The starting design was an 84-residue helical minibinder directed at the protein component of ribonuclease P from Spirochaetaceae. None of what follows was measured: every structure and every outcome is a computational prediction.

Target sequence: MKENLTKNERLGKKSDLNRIFANGNTSKCYGAKILFLKSSLTYSRFAITIVRKFGNAVERNYTKRIFREFFRKQKFSIKESYDIVFVVYPGDFSYQNRLEQFNLLIKRANLVKSH

Starting design: GAEAEKAEKLEIAQALYGRFQEIEELIDDEEEDEEYLDAMVLLLDLFELIQEMNEDTTEEEYEEIDELIEETAELLDEMEEENQ

The binder's second helix lay across the target, with L37, M40, V41 and L44 covering a largely hydrophobic patch formed by target L17, F21, L35, T49 and V87. From the same helix, E34 formed a salt bridge with target K64, and D45 and E48 with target K33. Binder E24, Y36 and the loop between the first two helices gathered around target G12, K14 and N18, while the third helix met target R52 and K53.

Each new design was made from, and compared with, the best one so far, called the working design.

## Design 1: D29E and V41Y

D29E with V41Y was predicted to be damaging and was dropped. Binder D29 had rested against target K14, and V41 against target T49 and V87. The mutant could not be placed reliably, so its contacts are unknown. Tyrosine may have been too bulky for the valine's space, but the two mutations were not separated.

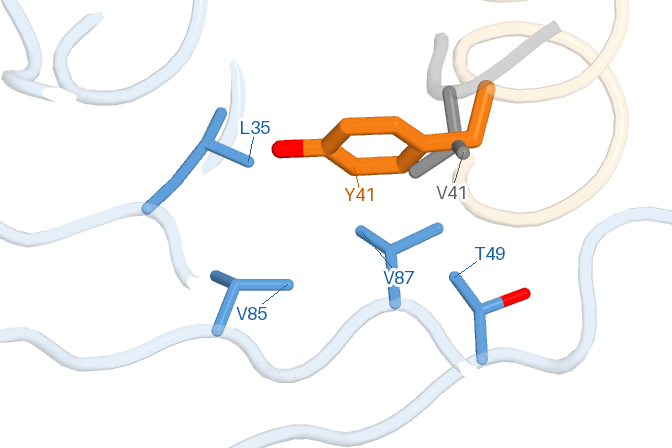
Binder V41Y near target L35, T49, V85 and V87, with the old side chain gray, the new one orange and target residues blue. Each close-up shows one of several predicted models, with close polar atoms joined by dashes; the description keeps to bonds found in a majority of the models.

## Design 2: M40L

M40L underperformed in silico, and the starting design was kept. The methionine had packed against target L17 and F21. Leucine is also hydrophobic, though branched and less flexible; without a dependable model of the complex, the cause of the setback remained unclear.

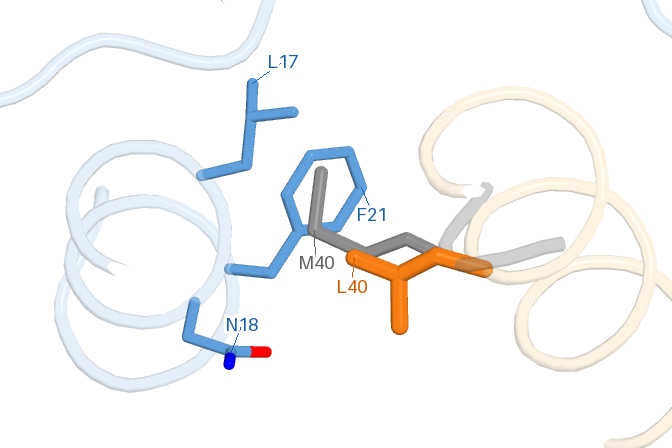
Binder M40L with target L17, N18 and F21.

## Design 3: L37R and E71M

With L37R and E71M, the modelled interface deteriorated sharply, and both were discarded. Binder L37 had lain against target L17 and T49, and E71 against target K53. No trustworthy binding mode emerged. Putting a positive charge into a hydrophobic patch on a basic target is a plausible cause, although E71M may have contributed.

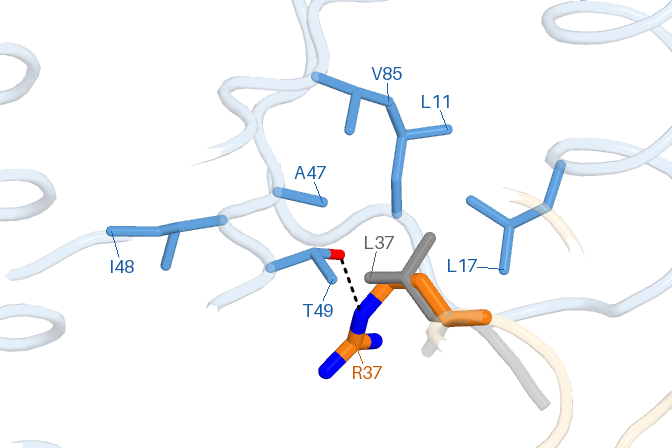
Binder L37R among target L11, L17, A47, I48, T49 and V85.

## Design 4: I27V and L49M

The design carrying I27V and L49M outperformed the start in silico and became the working design. In the binder's loop, V27 kept the isoleucine's backbone hydrogen bond to target K14 and also packed against that lysine. Binder position 49 made no lasting contact before or after. Elsewhere, binder E71 gained packing and a hydrogen bond to the backbone of target R52. A closer loop fit may have helped, but neither mutation was tested alone.

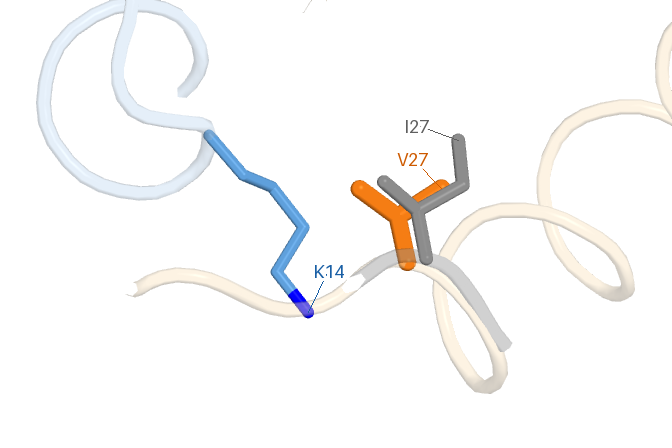
Binder I27V beside target K14.

## Design 5: L37F and E71R

L37F together with E71R was predicted to be damaging, so neither was kept. Binder F37 retained the leucine's contacts with target L17, F21 and T49 and extended to A47 and V85. Binder R71, however, lost the glutamate's hydrogen bonds to the backbone of target R52 and K53 and made no stable contact. Repulsion from those basic residues may have outweighed any benefit of the wider packing.

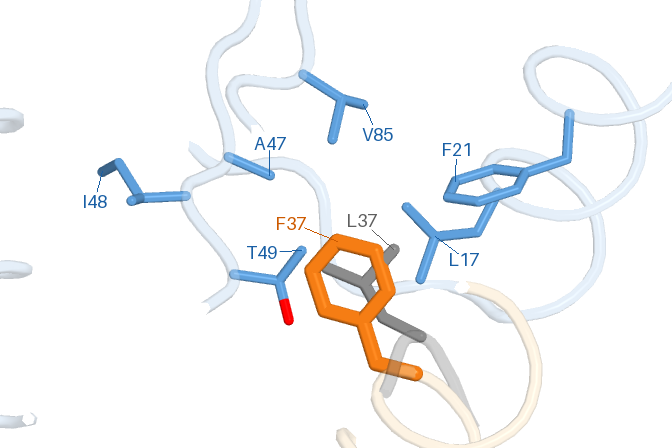
Binder L37F with target L17, F21, A47, I48, T49 and V85.

## Design 6: E32V

The modelled interface improved with E32V, which was carried forward. The glutamate had only rested on target G12, whereas the valine formed a backbone-to-backbone hydrogen bond with it and packed against target K14 and L17. Binder D29, E30 and E31 gained contacts along target G12 to K14, though Y36 and D38 lost some of theirs. Valine favors an extended backbone and offers a compact nonpolar surface, which probably helped seat the loop.

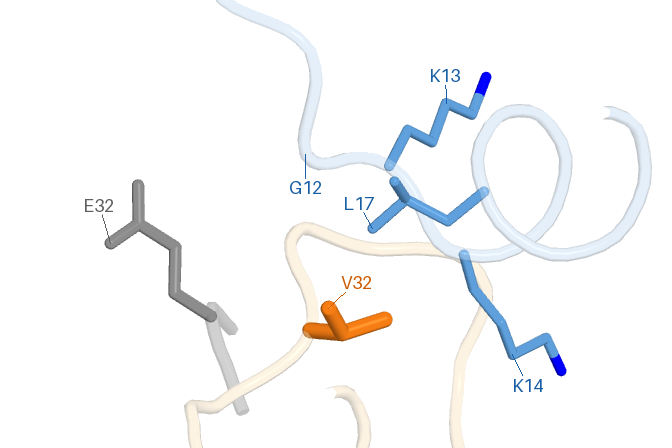
Binder E32V with target G12, K13, K14 and L17, the old binder laid onto the new pose.

## Design 7: M40L and V41A

Combining M40L with V41A was predicted to be advantageous, and both entered the working design. Binder L40 stayed on target L17 and F21 but gave up the methionine's contact with N18, while A41 touched target F21 and V87 as the valine had. Binder L37 gained packing on target F21, and D38 regained a hydrogen bond to target T49.

M40L alone had underperformed in design 2, so its effect appeared to depend on its surroundings. The small alanine may have let the helix settle with leucine in place, although the loop had also changed in the meantime.

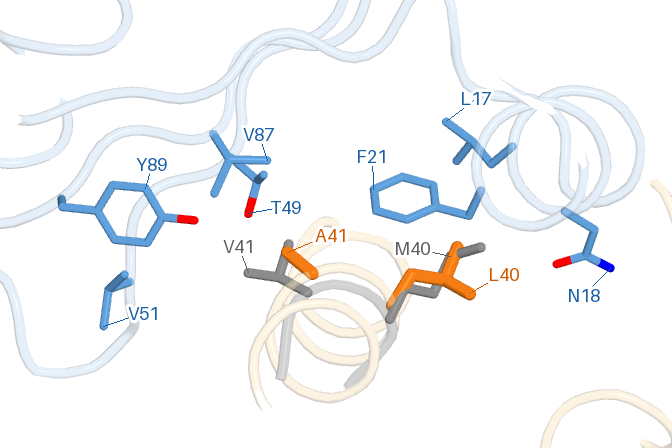
Binder M40L and V41A with target L17, N18, F21, T49, V51, V87 and Y89.

## Design 8: L44H

L44H outperformed the working design in silico and was adopted. The histidine preserved the leucine's packing on target F21 and L35, reached T26 and K33 as well, and hydrogen-bonded to K33. This position lay where the hydrophobic patch met polar residues, so a flat ring able to both pack and hydrogen-bond seemed well suited to it.

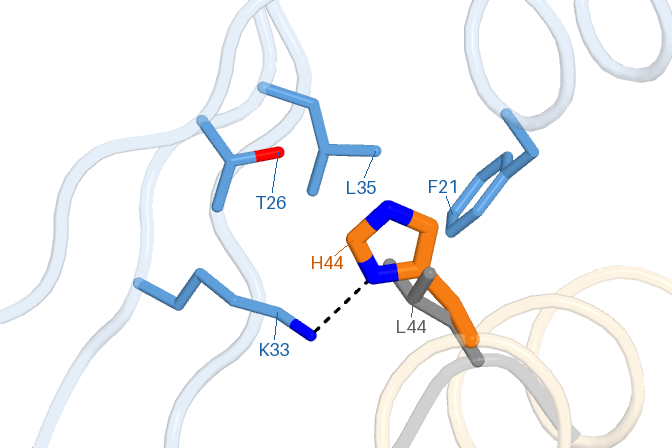
Binder L44H with target F21, T26, K33 and L35.

## Design 9: E30W and V32Q

The modelled interface deteriorated under E30W and V32Q, and the pair was set aside. Binder W30 leaned on target K13 but lacked the glutamate's backbone hydrogen bond with K14. Binder Q32 only grazed target G12, losing the valine's backbone bond there and its packing on K14. Together, the mutations apparently undid the loop's backbone pairing with the target.

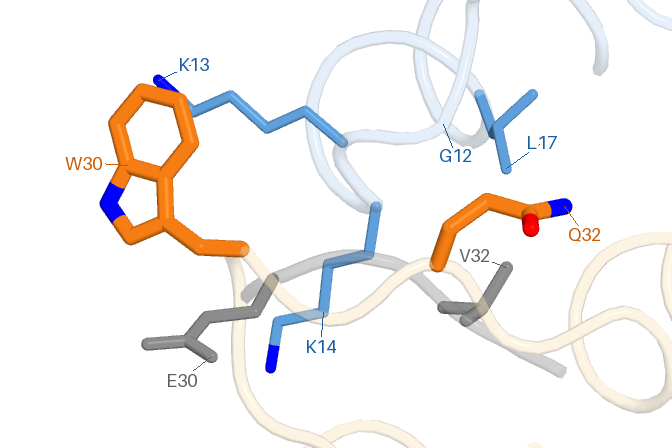
Binder E30W and V32Q with target G12, K13, K14 and L17.

## Design 10: E30W and H44V

E30W paired with H44V was predicted to be severely damaging and went no further. Binder W30 again lacked the backbone bond to target K14, and now hardly reached K13. The short V44 touched only target F21, giving up the histidine's packing on T26, K33 and L35 and its hydrogen bond to K33. Weakening two separate sites at once could explain the size of the drop.

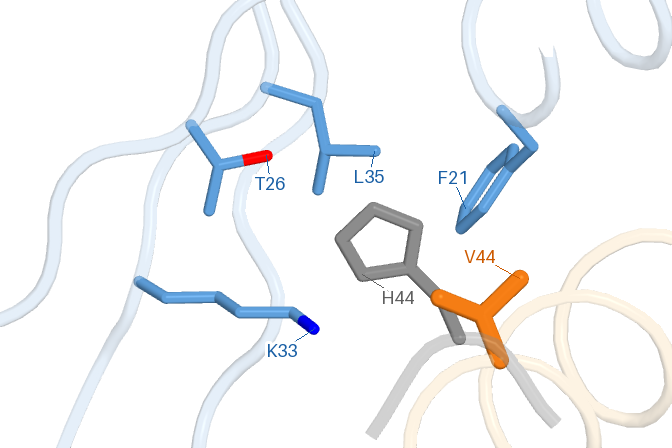
Binder H44V with target F21, T26, K33 and L35.

## Design 11: E34D

E34D was predicted to be tolerated but offered no gain, so E34 stayed. The glutamate had formed salt bridges with target R60 and K64, and the shorter aspartate kept only the one with K64. The extra reach to R60 appeared dispensable.

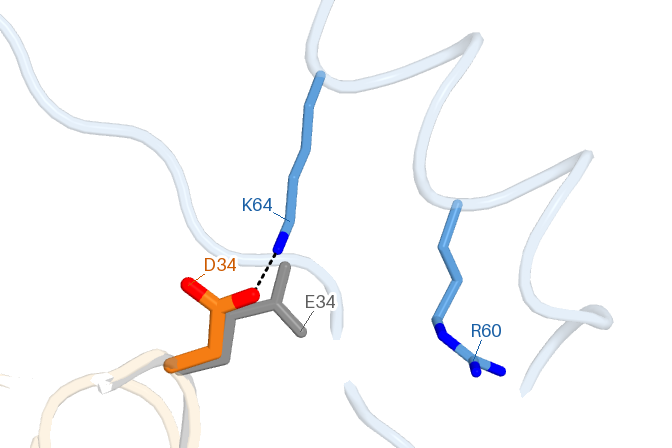
Binder E34D with target R60 and K64.

## Design 12: E64D

E64D left the modelled interface essentially unchanged and was not adopted. Neither acid at this position in the binder's third helix held a persistent contact with the target, consistent with the lack of effect.

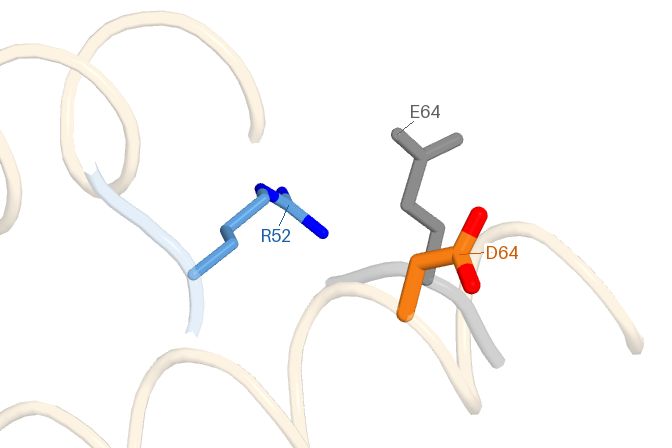
Binder E64D near target R52.

## Design 13: D29H

D29H underperformed in silico, and the aspartate was retained. It had hydrogen-bonded to target S15, including its backbone, whereas histidine made no lasting contact. Binder E24 and E31 also lost their packing on target K14 and G12, respectively. A short carboxylate is a good acceptor for backbone amides and hydroxyls, and here it probably helped hold the surrounding loop.

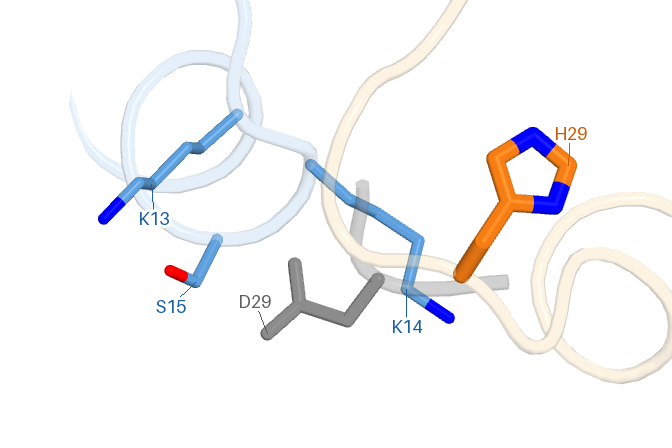
Binder D29H with target K13, K14 and S15.

## Design 14: E71V

The prediction for E71V was neutral, and the working design stood. By this stage binder E71 only brushed target R52, and valine did the same. Removing the negative charge therefore seemed to cost little in this setting.

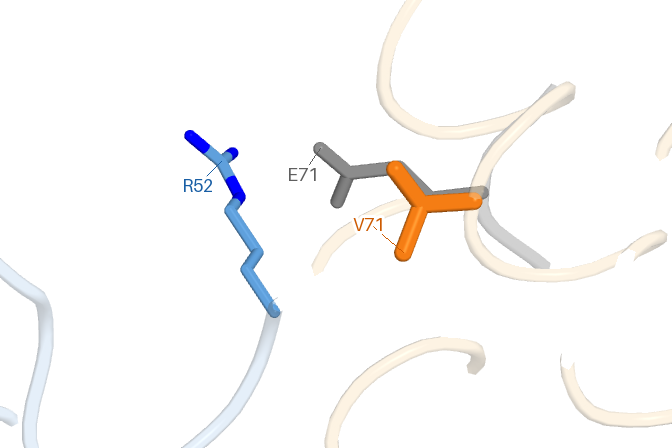
Binder E71V near target R52.

## Design 15: D38M and E78K

D38M with E78K improved the modelled interface, giving a new working design. Binder D38 had formed a hydrogen bond to target T49 and a salt bridge with R60; methionine traded these for glancing contact with T49, I50 and V51. Binder position 78 had no sustained contact as either glutamate or lysine.

The mutated residues' own contacts did not explain the gain. Binder E67 and E71 acquired salt bridges with target R52, and D29 packed on target K13, suggesting a small readjustment that could not be credited to either mutation alone.

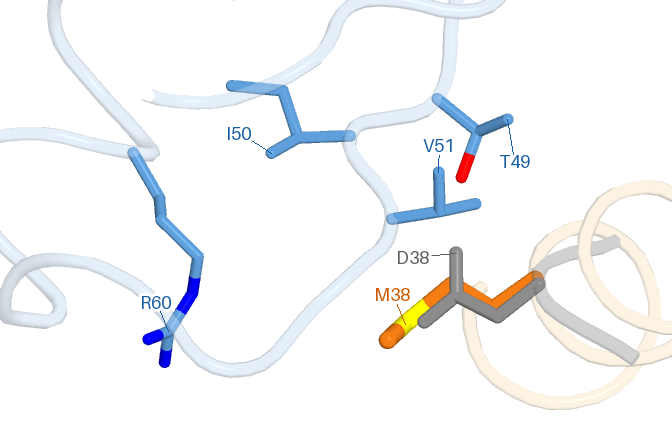
Binder D38M with target T49, I50, V51 and R60.

## Design 16: E64D and L68I

E64D and L68I together were predicted to be tolerated, without earning a place in the working design. Binder E64 now had a salt bridge with target R52, which the shorter aspartate lost. Binder I68 packed against that arginine, which the leucine had only skimmed, so the two effects may have cancelled.

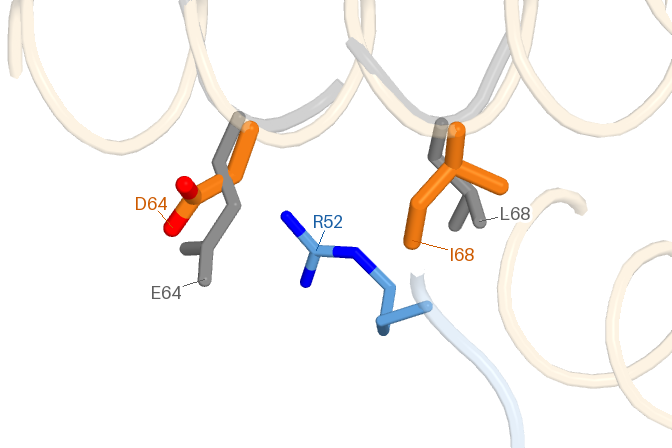
Binder E64D and L68I beside target R52.

## Design 17: E64L and L68I

The design with E64L and L68I performed about as well in silico as the working design, which was kept. Binder L64 lost the salt bridge with target R52, I68 again packed against the arginine, and binder E48 gained contact with target K28. With acidic and hydrophobic replacements faring alike, position 64 appeared permissive.

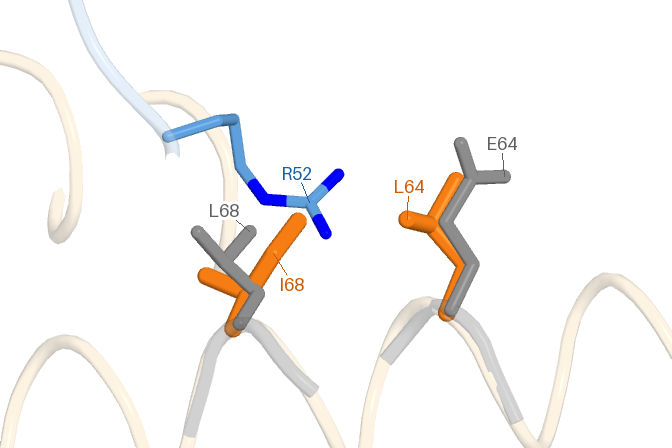
Binder E64L and L68I beside target R52.

## Design 18: E30D and L37F

E30D with L37F made no appreciable difference to the prediction and was not carried forward. Binder D30 preserved the backbone hydrogen bond with target K14. Binder F37 added target A47, I48 and V85 to the leucine's contacts with L17, F21 and T49, but broader packing brought no overall gain. That phenylalanine was accommodated here pointed toward E71R as the problem in design 5, though the backgrounds differed.

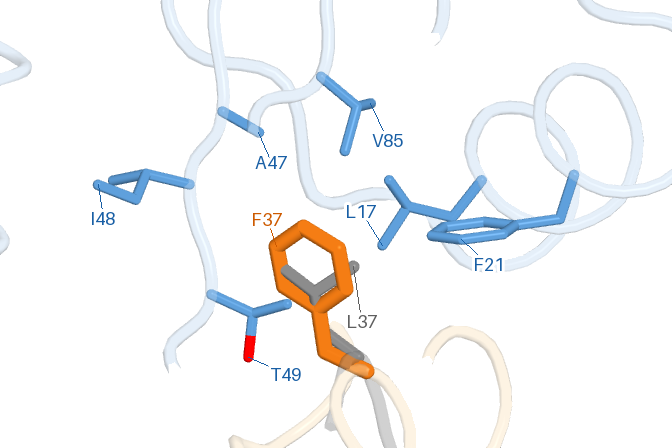
Binder L37F with target L17, F21, A47, I48, T49 and V85.

## The resulting binder

The best overall was design 15, carrying I27V, E32V, D38M, M40L, V41A, L44H, L49M and E78K. It far outperformed the starting design in silico, and its interface was modelled with confidence.

Final design: GAEAEKAEKLEIAQALYGRFQEIEELVDDEEVDEEYLMALALLHDLFEMIQEMNEDTTEEEYEEIDELIEETAELLDKMEEENQ

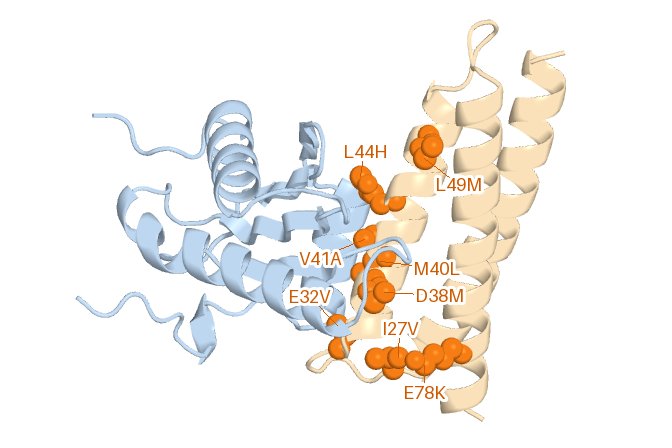
The whole final complex, with the target pale blue, the binder pale orange and side chains that differ from the start as orange spheres.

## What this target wants

The predictions favored a hydrophobic center on the binder's second helix, covering target L17, F21, T49 and V87. That meant leucine at binder position 37, with phenylalanine apparently acceptable, and leucine at 40 accompanied by a small alanine at 41. At the edge of the patch, histidine at 44 supplied both packing and a hydrogen bond to target K33.

They also favored a loop that followed the target from G12 to S15, with compact valines at binder positions 27 and 32, aspartate at 29, and either acid at 30 keeping the backbone paired with target K14. Binder E24 and Y36 flanked this region with hydrogen bonds to target N18.

Around these sites, acidic binder residues met basic target residues: E34 with K64, D45 and E48 with K33, E52 with K28, and the third helix's glutamates with R52 and K53. Those at binder positions 34, 64 and 71 tolerated some substitution, suggesting that individual peripheral salt bridges mattered less.

The predictions argued against histidine at binder position 29, and against leucine at 40 in the otherwise unchanged starting design. Arginine at 37 or 71, tyrosine at 41, tryptophan at 30, glutamine at 32 and valine at 44 also looked best avoided, though each was seen only alongside another mutation.